Q: The target is a bacterial protein with an IS200-like transposase domain. Its sequence is: MANLFQKTYRISSARASWWDYGADAAYFVTICTKSRIPYFGKVIDGMVQLSEIGEMAQQCWSEIPVHFPFVILDEFVVMPNHIHGILVIDKGDTDNNGNVETQDFASLQTDHTRYKPVVNIYGPQSKNLASIIRGFKIGVTKSAKLMHADFAWQSRYHDRIIRDQAEHERIVSYIQDDPLYWQDDEWYINEDHYKSILK

The starting design, a helical minibinder of 81 residues, is: MSAVERFVARADSYLREHAKSIQKSQYDLAMAALQQYERVALTSKSPAKIEAARQQLRRRLKMVMPPDAFEKYGAELMALQ

The two are predicted to dock like this:
Amino acid sequence: MANLFQKTYRISSARASWWDYGADAAYFVTICTKSRIPYFGKVIDGMVQLSEIGEMAQQCWSEIPVHFPFVILDEFVVMPNHIHGILVIDKGDTDNNGNVETQDFASLQTDHTRYKPVVNIYGPQSKNLASIIRGFKIGVTKSAKLMHADFAWQSRYHDRIIRDQAEHERIVSYIQDDPLYWQDDEWYINEDHYKSILK
Amino acid sequence: MSAVERFVARADSYLREHAKSIQKSQYDLAMAALQQYERVALTSKSPAKIEAARQQLRRRLKMVMPPDAFEKYGAELMALQ
Repeated sequence: MANLFQKTYRISSARASWWDYGADAAYFVTICTKSRIPYFGKVIDGMVQLSEIGEMAQQCWSEIPVHFPFVILDEFVVMPNHIHGILVIDKGDTDNNGNVETQDFASLQTDHTRYKPVVNIYGPQSKNLASIIRGFKIGVTKSAKLMHADFAWQSRYHDRIIRDQAEHERIVSYIQDDPLYWQDDEWYINEDHYKSILK
Repeated sequence: MSAVERFVARADSYLREHAKSIQKSQYDLAMAALQQYERVALTSKSPAKIEAARQQLRRRLKMVMPPDAFEKYGAELMALQ
């Protein structure tokens, strides 16, 4: 049951080259550690017990909207060696009270760029999925390498555009149930072989 | 103060009052979802975006509240339009 769903929802992002990944949509994303190493924790009795690195990964994911305010976090899970999450991108959502960024170009207040937050070349300047995931990966990697120098991500991620409400509900259920079906997961690995990483 | 702001203040107070009975990672997720809902509900003109944030918050509250509390807070949340 998990195998068919995983194959459906683990399509490489390179296959959708015609799509504008900055467009408003809900995106289902899977991001994996290098070699399936279970840096983020282990599953006990169908529940994820996060490692210190796993807790930092959860925190970094939860902080995505701090760096990308146009992102809404939906359901997500940190598994021992991968993360599933739904990111909702909506950049056309402006109002008169929210100050449209283009209005600031004409006003004298936006020339105070020296007072703006530090802008990451790989982050907030690019309002697309790839920049969001890159920023997330960088944030986790910095913290994880302080705890384990060999931490690394798999070089790519999987993404899929969620096209309707029924698909969204199925993906939410898949994410919620992933810890219960961990031993059947395509990415399954025995965490007991990695005790030194899971401290 | 809007109905959204009043709900968020009550839910925030509830979560902080009961923080010791909630697993830390789940508490942090619920607080993040609450903050996200408030921001989106007060600033977004997209019904879909507001609904996504509302449903995500509902799921987090269900995970951290006992059934009687969730019945109350969940119903109030879904009634906010």

Where does it sit?

A: Its second and third helices lie against a target strand carrying Ile72, Leu73, Asp74, Glu75 and Phe76, and also reach target Gln58, Asp90 and Asp93. All structures and binding effects here are computed, not measured.

Q: Each round edits the incumbent, the best binder so far. Should I expect Arg39Met/Lys49Arg to leave binding intact, or change it?

A: Binder Arg39, on helix 2, only grazes the target. Lys49, on helix 3, rests against target Ile72 and Asp90 and forms a salt bridge with Asp93. Predicted binding stays about intact, so the starting design remains. The pose shifts and Met39 has no steady partner. Arg49 keeps the lysine's contacts and hydrogen-bonds to the target backbone at Pro69, Phe70 and Asp90, with no evident net benefit.

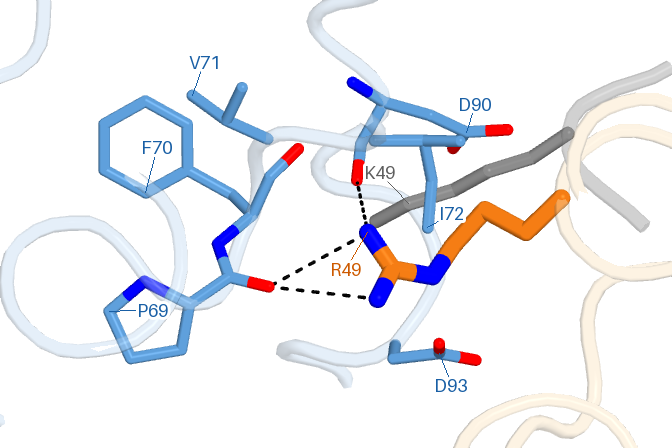
Lys49Arg near target Ile72, Asp90 and Asp93, with the old side chain gray, the new one orange and target residues blue. Here and below, any dashes link polar atoms that lie close in one sampled model; a bond that most other predictions lack is treated as absent in the text.

Q: Does the Arg39Asp variant bind less or more avidly than the incumbent?

A: Arg39 brushes target Pro65, Pro69, Val71 and Ile72. The variant is predicted to bind about equally avidly and is not kept. The pose shifts and Asp39 makes no lasting contact, suggesting the arginine contributes little here.

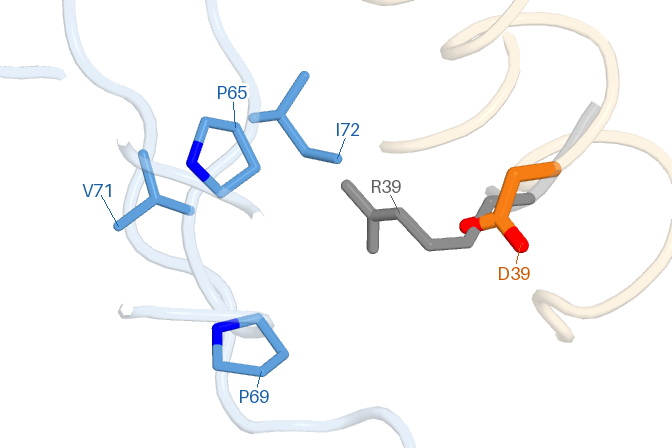
Arg39Asp beside target Pro65, Pro69, Val71 and Ile72.

Q: Does binding rise after Leu29Gln?

A: Leu29, on helix 2, lies against target Gln58 and Phe76. Yes, predicted binding rises greatly, making this the incumbent. Gln29 keeps both contacts and adds a hydrogen bond to Gln58. In a shifted pose, binder Gln23 meets target Met47 and bonds to the Val48 backbone, while binder Ser25 meets target Leu50. An amide probably suits this partly polar spot, and the new seating may help too.

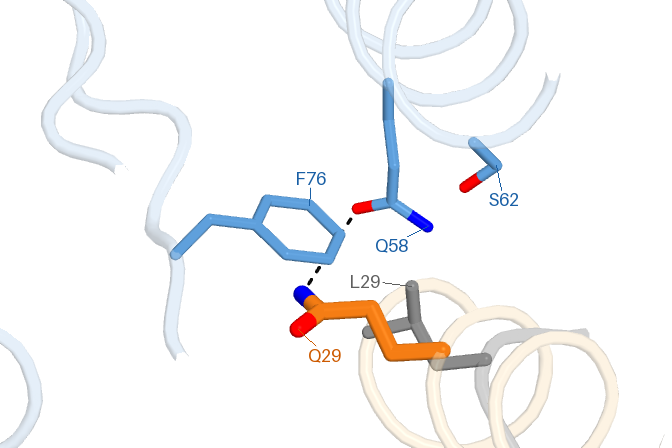
Leu29Gln with target Gln58, Ser62 and Phe76.

Q: Would Gln35Tyr/Arg39Glu preserve binding or change it?

A: Both sit on helix 2, where Gln35 has no steady partner and Arg39 skims the target around Pro69. Predicted binding changes much for the worse. Neither new residue holds a contact, and binder Lys49 trades its backbone hydrogen bond from target Asp90 to Pro69. The contacts do not explain so large a loss.

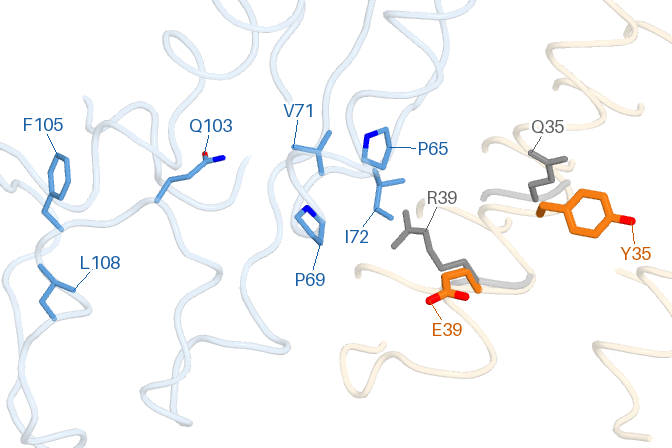
Gln35Tyr/Arg39Glu near target Pro65, Pro69, Ile72 and Phe105.

Q: Is the Gln29Lys variant a less or more avid binder?

A: Gln29 touches target Phe76 and hydrogen-bonds to Gln58. The prediction is less avid. Lys29 still touches both, but bonds to the Phe76 backbone instead. A neutral amide may match Gln58 better than a longer, charged side chain does.

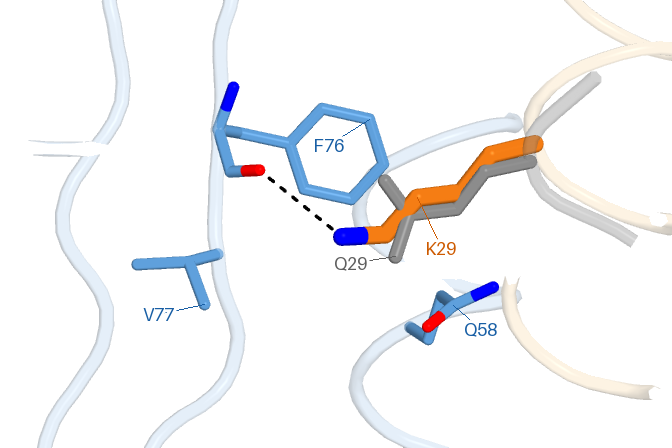
Gln29Lys with target Gln58, Phe76 and Val77.

Q: Does Gln56Thr raise binding?

A: Gln56, on helix 3, leans on target Asp74 and hydrogen-bonds to the Glu75 backbone. No, computed binding stays about flat, and the incumbent stands. Thr56 touches and hydrogen-bonds to Asp74, perhaps exchanging one polar interaction for a comparable one.

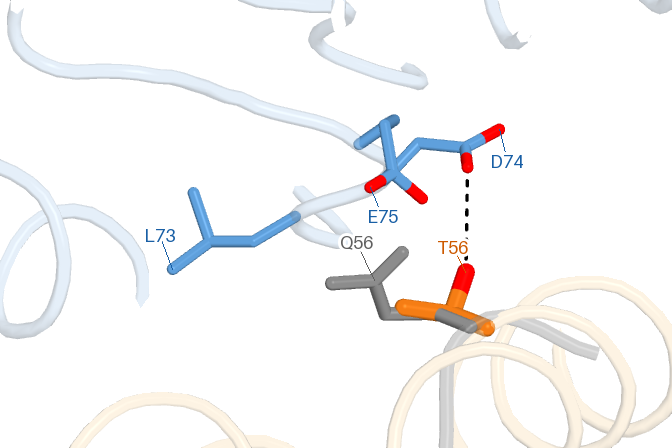
Gln56Thr beside target Leu73, Asp74 and Glu75.

Q: Should I expect Gln29Glu/Glu51Asn to alter binding?

A: Gln29 engages target Gln58 and Phe76, while Glu51, on helix 3, scarcely reaches target Ala2. Expect a large change for the worse. No reliable pose emerges, so new contacts cannot be read. A negative charge at binder position 29 may be unwelcome, but neither edit is isolated.

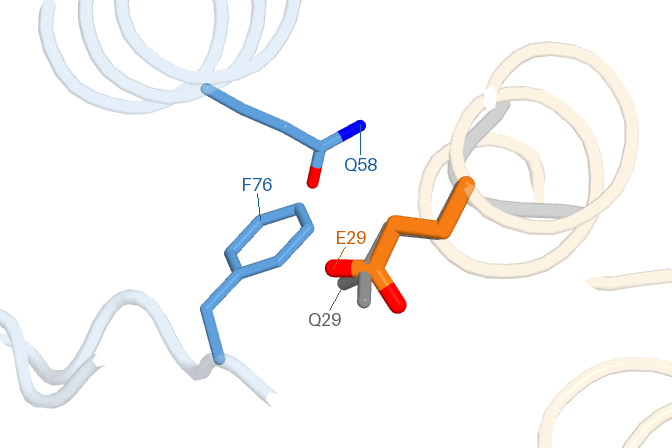
Gln29Glu with target Gln58 and Phe76.

Q: Does Ser44Lys/Gln56Ala bind less or more avidly?

A: Ser44, in a binder loop, hydrogen-bonds to target Asp93, and Gln56 engages target Asp74 and Glu75. Less avidly, by prediction. Lys44 finds no steady partner, binder Lys45 and Ser46 lose their backbone bonds to Asp93, and Ala56 only brushes the target strand. Either loosened region could be responsible.

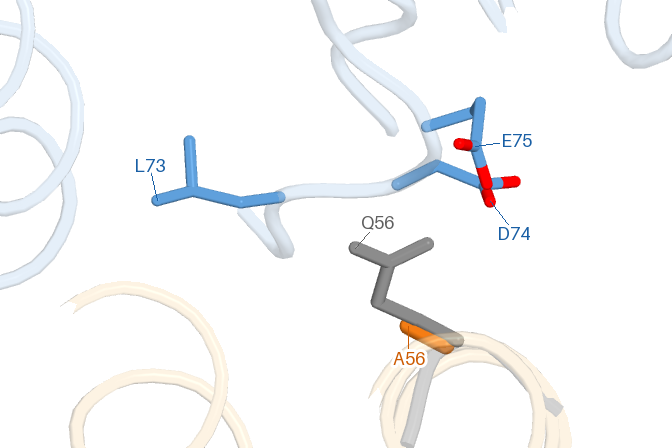
Gln56Ala beside target Leu73, Asp74 and Glu75.

Q: Does binding go up with Ala52Gly?

A: Ala52, on helix 3, lightly touches target Leu4 and Ile72. No, modelled binding falls sharply. Gly52 keeps neither contact, and binder Ser46 loses its hydrogen bond to target Asp90. Glycine's flexibility may unsettle the helix, or the missing methyl may leave a gap.

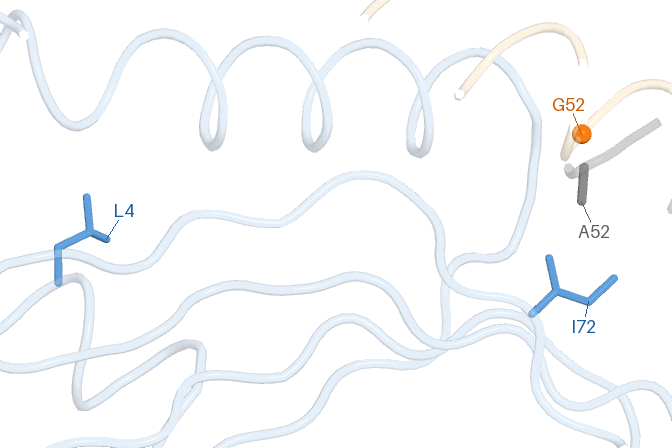
Ala52Gly near target Leu4 and Ile72.

Q: Will Asp28His/Gln56Arg leave binding as it is?

A: Asp28, on helix 2, grazes target Gln58, and Gln56 touches target Asp74 and bonds to the Glu75 backbone. Predicted binding changes for the worse. His28 remains peripheral, while Arg56 lies on target Leu73 and Asp74 without that bond or a salt bridge. Binder Lys24 gains a salt bridge to target Glu55, but binder Val40 leaves target Ile72. The losses may outweigh the gains.

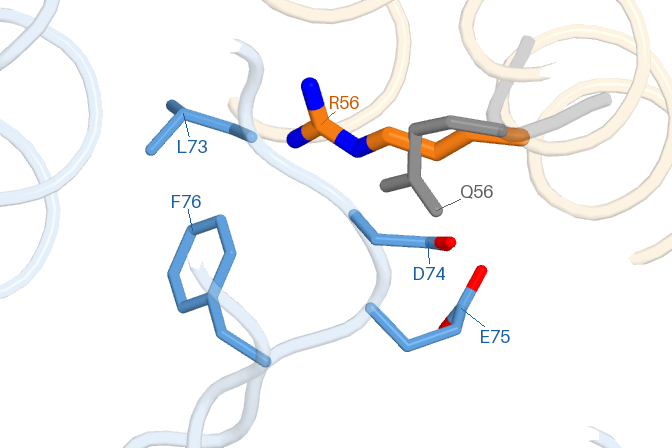
Gln56Arg along target Leu73, Asp74, Glu75 and Phe76.

Q: Is binding less or more avid with Arg59Glu/Met78Leu?

A: Arg59, on helix 3, forms salt bridges with target Asp74 and Glu75 and rests on Val172. Met78, on helix 4, has no steady target contact. Predicted binding is far less avid, with no dependable pose. Repulsion between Glu59 and the target's acids is plausible, though Met78Leu could contribute.

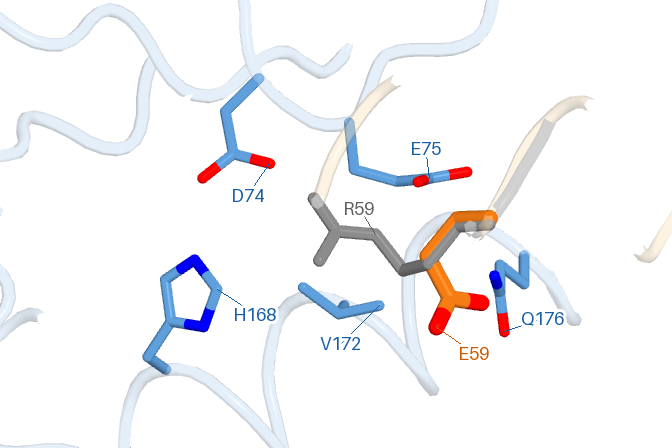
Arg59Glu, laid onto the incumbent's pose, near target Asp74, Glu75 and Val172.

Q: Does binding rise after Arg59Ile/Met78Leu?

A: This replaces the same salt-bridging arginine and unengaged methionine. No, predicted binding falls steeply, and the pose is again uncertain. Isoleucine is neutral, so losing the salt bridges could explain both rounds without repulsion. Both also carry Met78Leu, however.

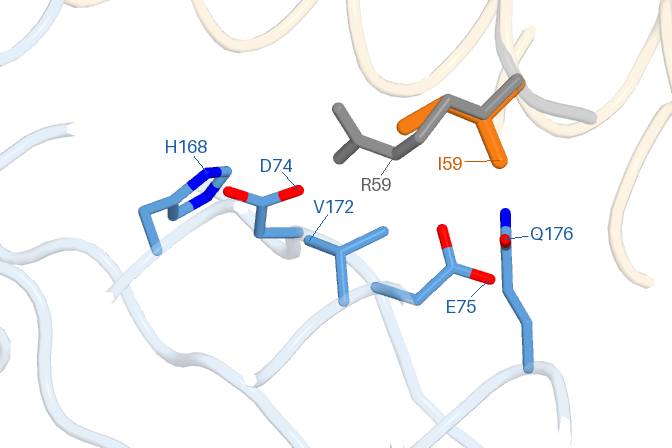
Arg59Ile, laid onto the incumbent's pose, near target Asp74, Glu75 and Val172.

Q: Should Asp28Pro leave binding intact or change it?

A: Asp28 makes only glancing contact with target Gln58. Computed binding becomes far worse. Pro28 presses against Gln58, but binder Ser25 loses its bond to that residue, Gln29 its packing there, and Gln23 its bond to target Val48. Proline lacks a backbone amide hydrogen and probably distorts this part of helix 2.

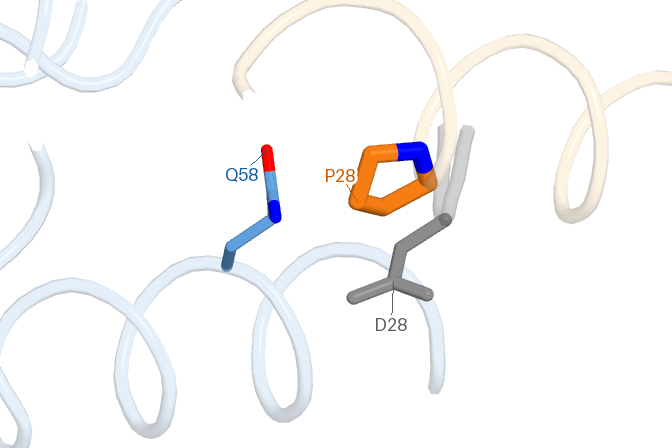
Asp28Pro beside target Gln58.

Q: Does Arg39Trp/Ala53Gln bind less or more avidly than the incumbent?

A: Arg39 skims the target around Pro69 and Phe105, and Ala53, on helix 3, just reaches target Ile72. It is predicted to bind far less avidly. Added bulk at either position might crowd the interface, but there is no trustworthy pose to show it.

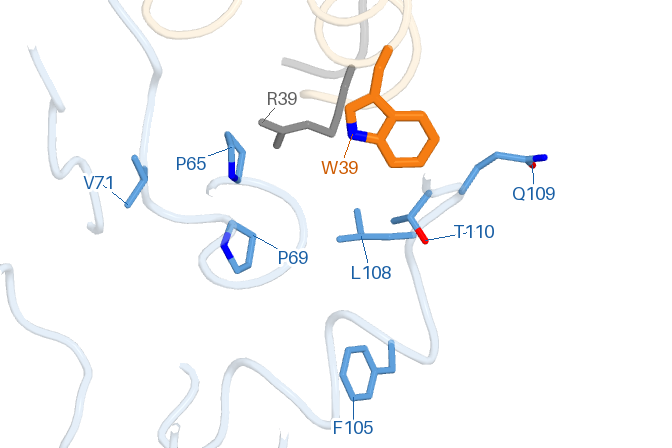
Arg39Trp near target Pro65, Pro69, Phe105 and Leu108.

Q: Does Ala32Ser/Gln56Tyr increase binding?

A: Ala32, on helix 2, brushes target Ser62, and Gln56 engages target Asp74 and the Glu75 backbone. Yes, predicted binding rises greatly, and both edits join Gln29 in the incumbent. Ser32 lightly touches target Ser62 and Leu73, while Tyr56 lies across target Leu73, Asp74 and Glu75. The broad ring may more than repay lost hydrogen bonds, including binder Arg60's to the target Phe76 backbone, but this round cannot separate the edits.

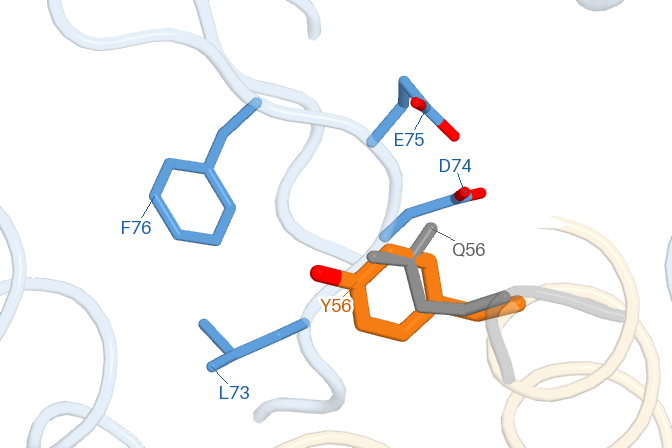
Gln56Tyr along target Leu73, Asp74, Glu75 and Phe76.

Q: Should I expect Tyr56Thr to preserve binding or change it?

A: Tyr56 covers target Leu73 through Glu75. Expect a change for the worse. Thr56 contacts only Asp74, with a hydrogen bond, and binder Arg60 regains its bond to target Phe76. Since Ser32 stays, this isolates a benefit from tyrosine, probably its wider packing.

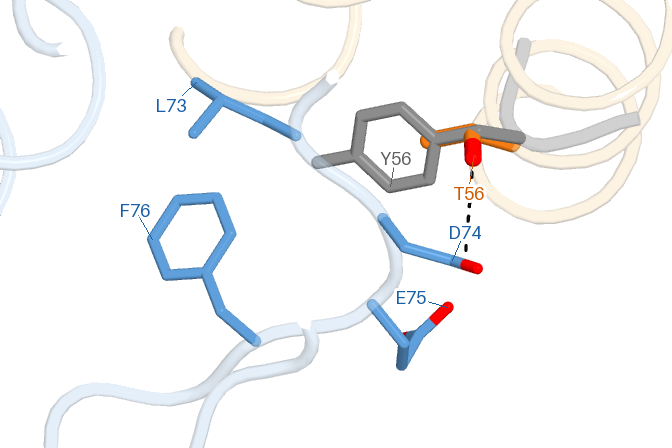
Tyr56Thr along target Leu73, Asp74, Glu75 and Phe76.

Q: Is Gln29Met/Lys49His less or more avid?

A: In this incumbent, Gln29 rests on target Gln58 and Phe76, without its earlier hydrogen bond. Lys49 engages target Ile72, Asp90 and Asp93. The variant is predicted to be less avid. The pose shifts, and Met29 retains only Phe76. His49 touches target Asp24, Ile72 and Val88 and bonds to Asp90, but lacks the Asp93 salt bridge. Binder Gln23 and Ser25 also lose hydrogen bonds, so weaker polar anchoring in either region may be the cause.

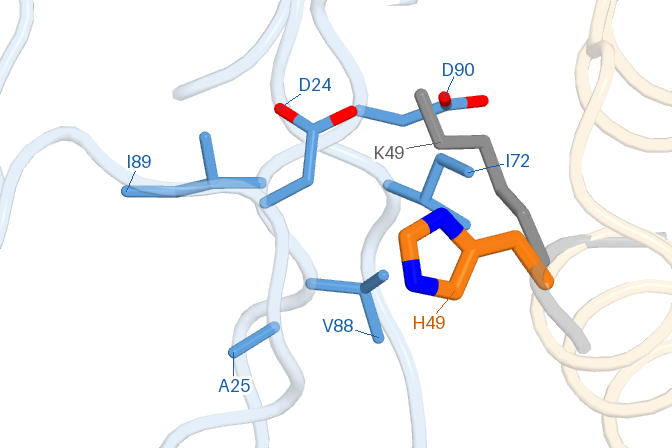
Lys49His, with the old binder laid onto the new pose, near target Asp24, Ile72, Val88 and Asp90.

Q: Which design is best overall?

A: The one carrying Leu29Gln/Ala32Ser/Gln56Tyr, which has a confidently modelled interface and is predicted to bind far better than the start. Its sequence is: MSAVERFVARADSYLREHAKSIQKSQYDQAMSALQQYERVALTSKSPAKIEAARQYLRRRLKMVMPPDAFEKYGAELMALQ

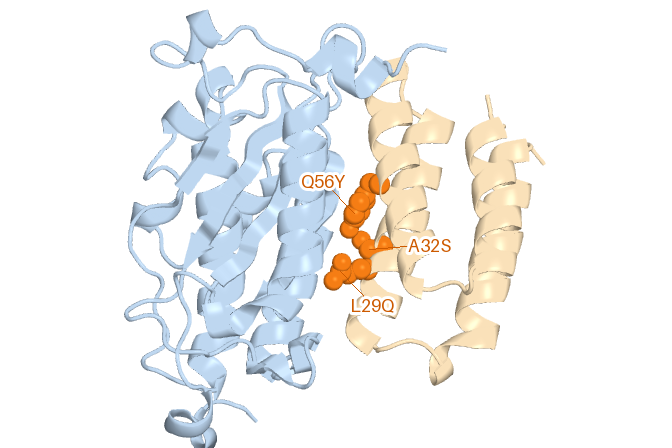
The final complex, with the target pale blue, the binder pale orange and side chains that differ from the start as orange spheres.

Q: What does this target want from a binder?

A: The predictions favor glutamine at binder position 29, against target Gln58 and Phe76, and tyrosine's broad ring at 56, across target Leu73 to Glu75. They also favor keeping positive charges at 59, facing target Asp74 and Glu75, and at 49, facing target Asp93, though that evidence comes from paired edits. Around these, the best design uses Gln23, Ser25, Gln36 and loop residues 44 to 46 to hydrogen-bond to the target.

They disfavor proline at binder position 28, glycine at 52 and lysine at 29. Light contact does not make a position safe to edit: 28 and 52 hardly meet the target, yet both seem to need residues that support a helix.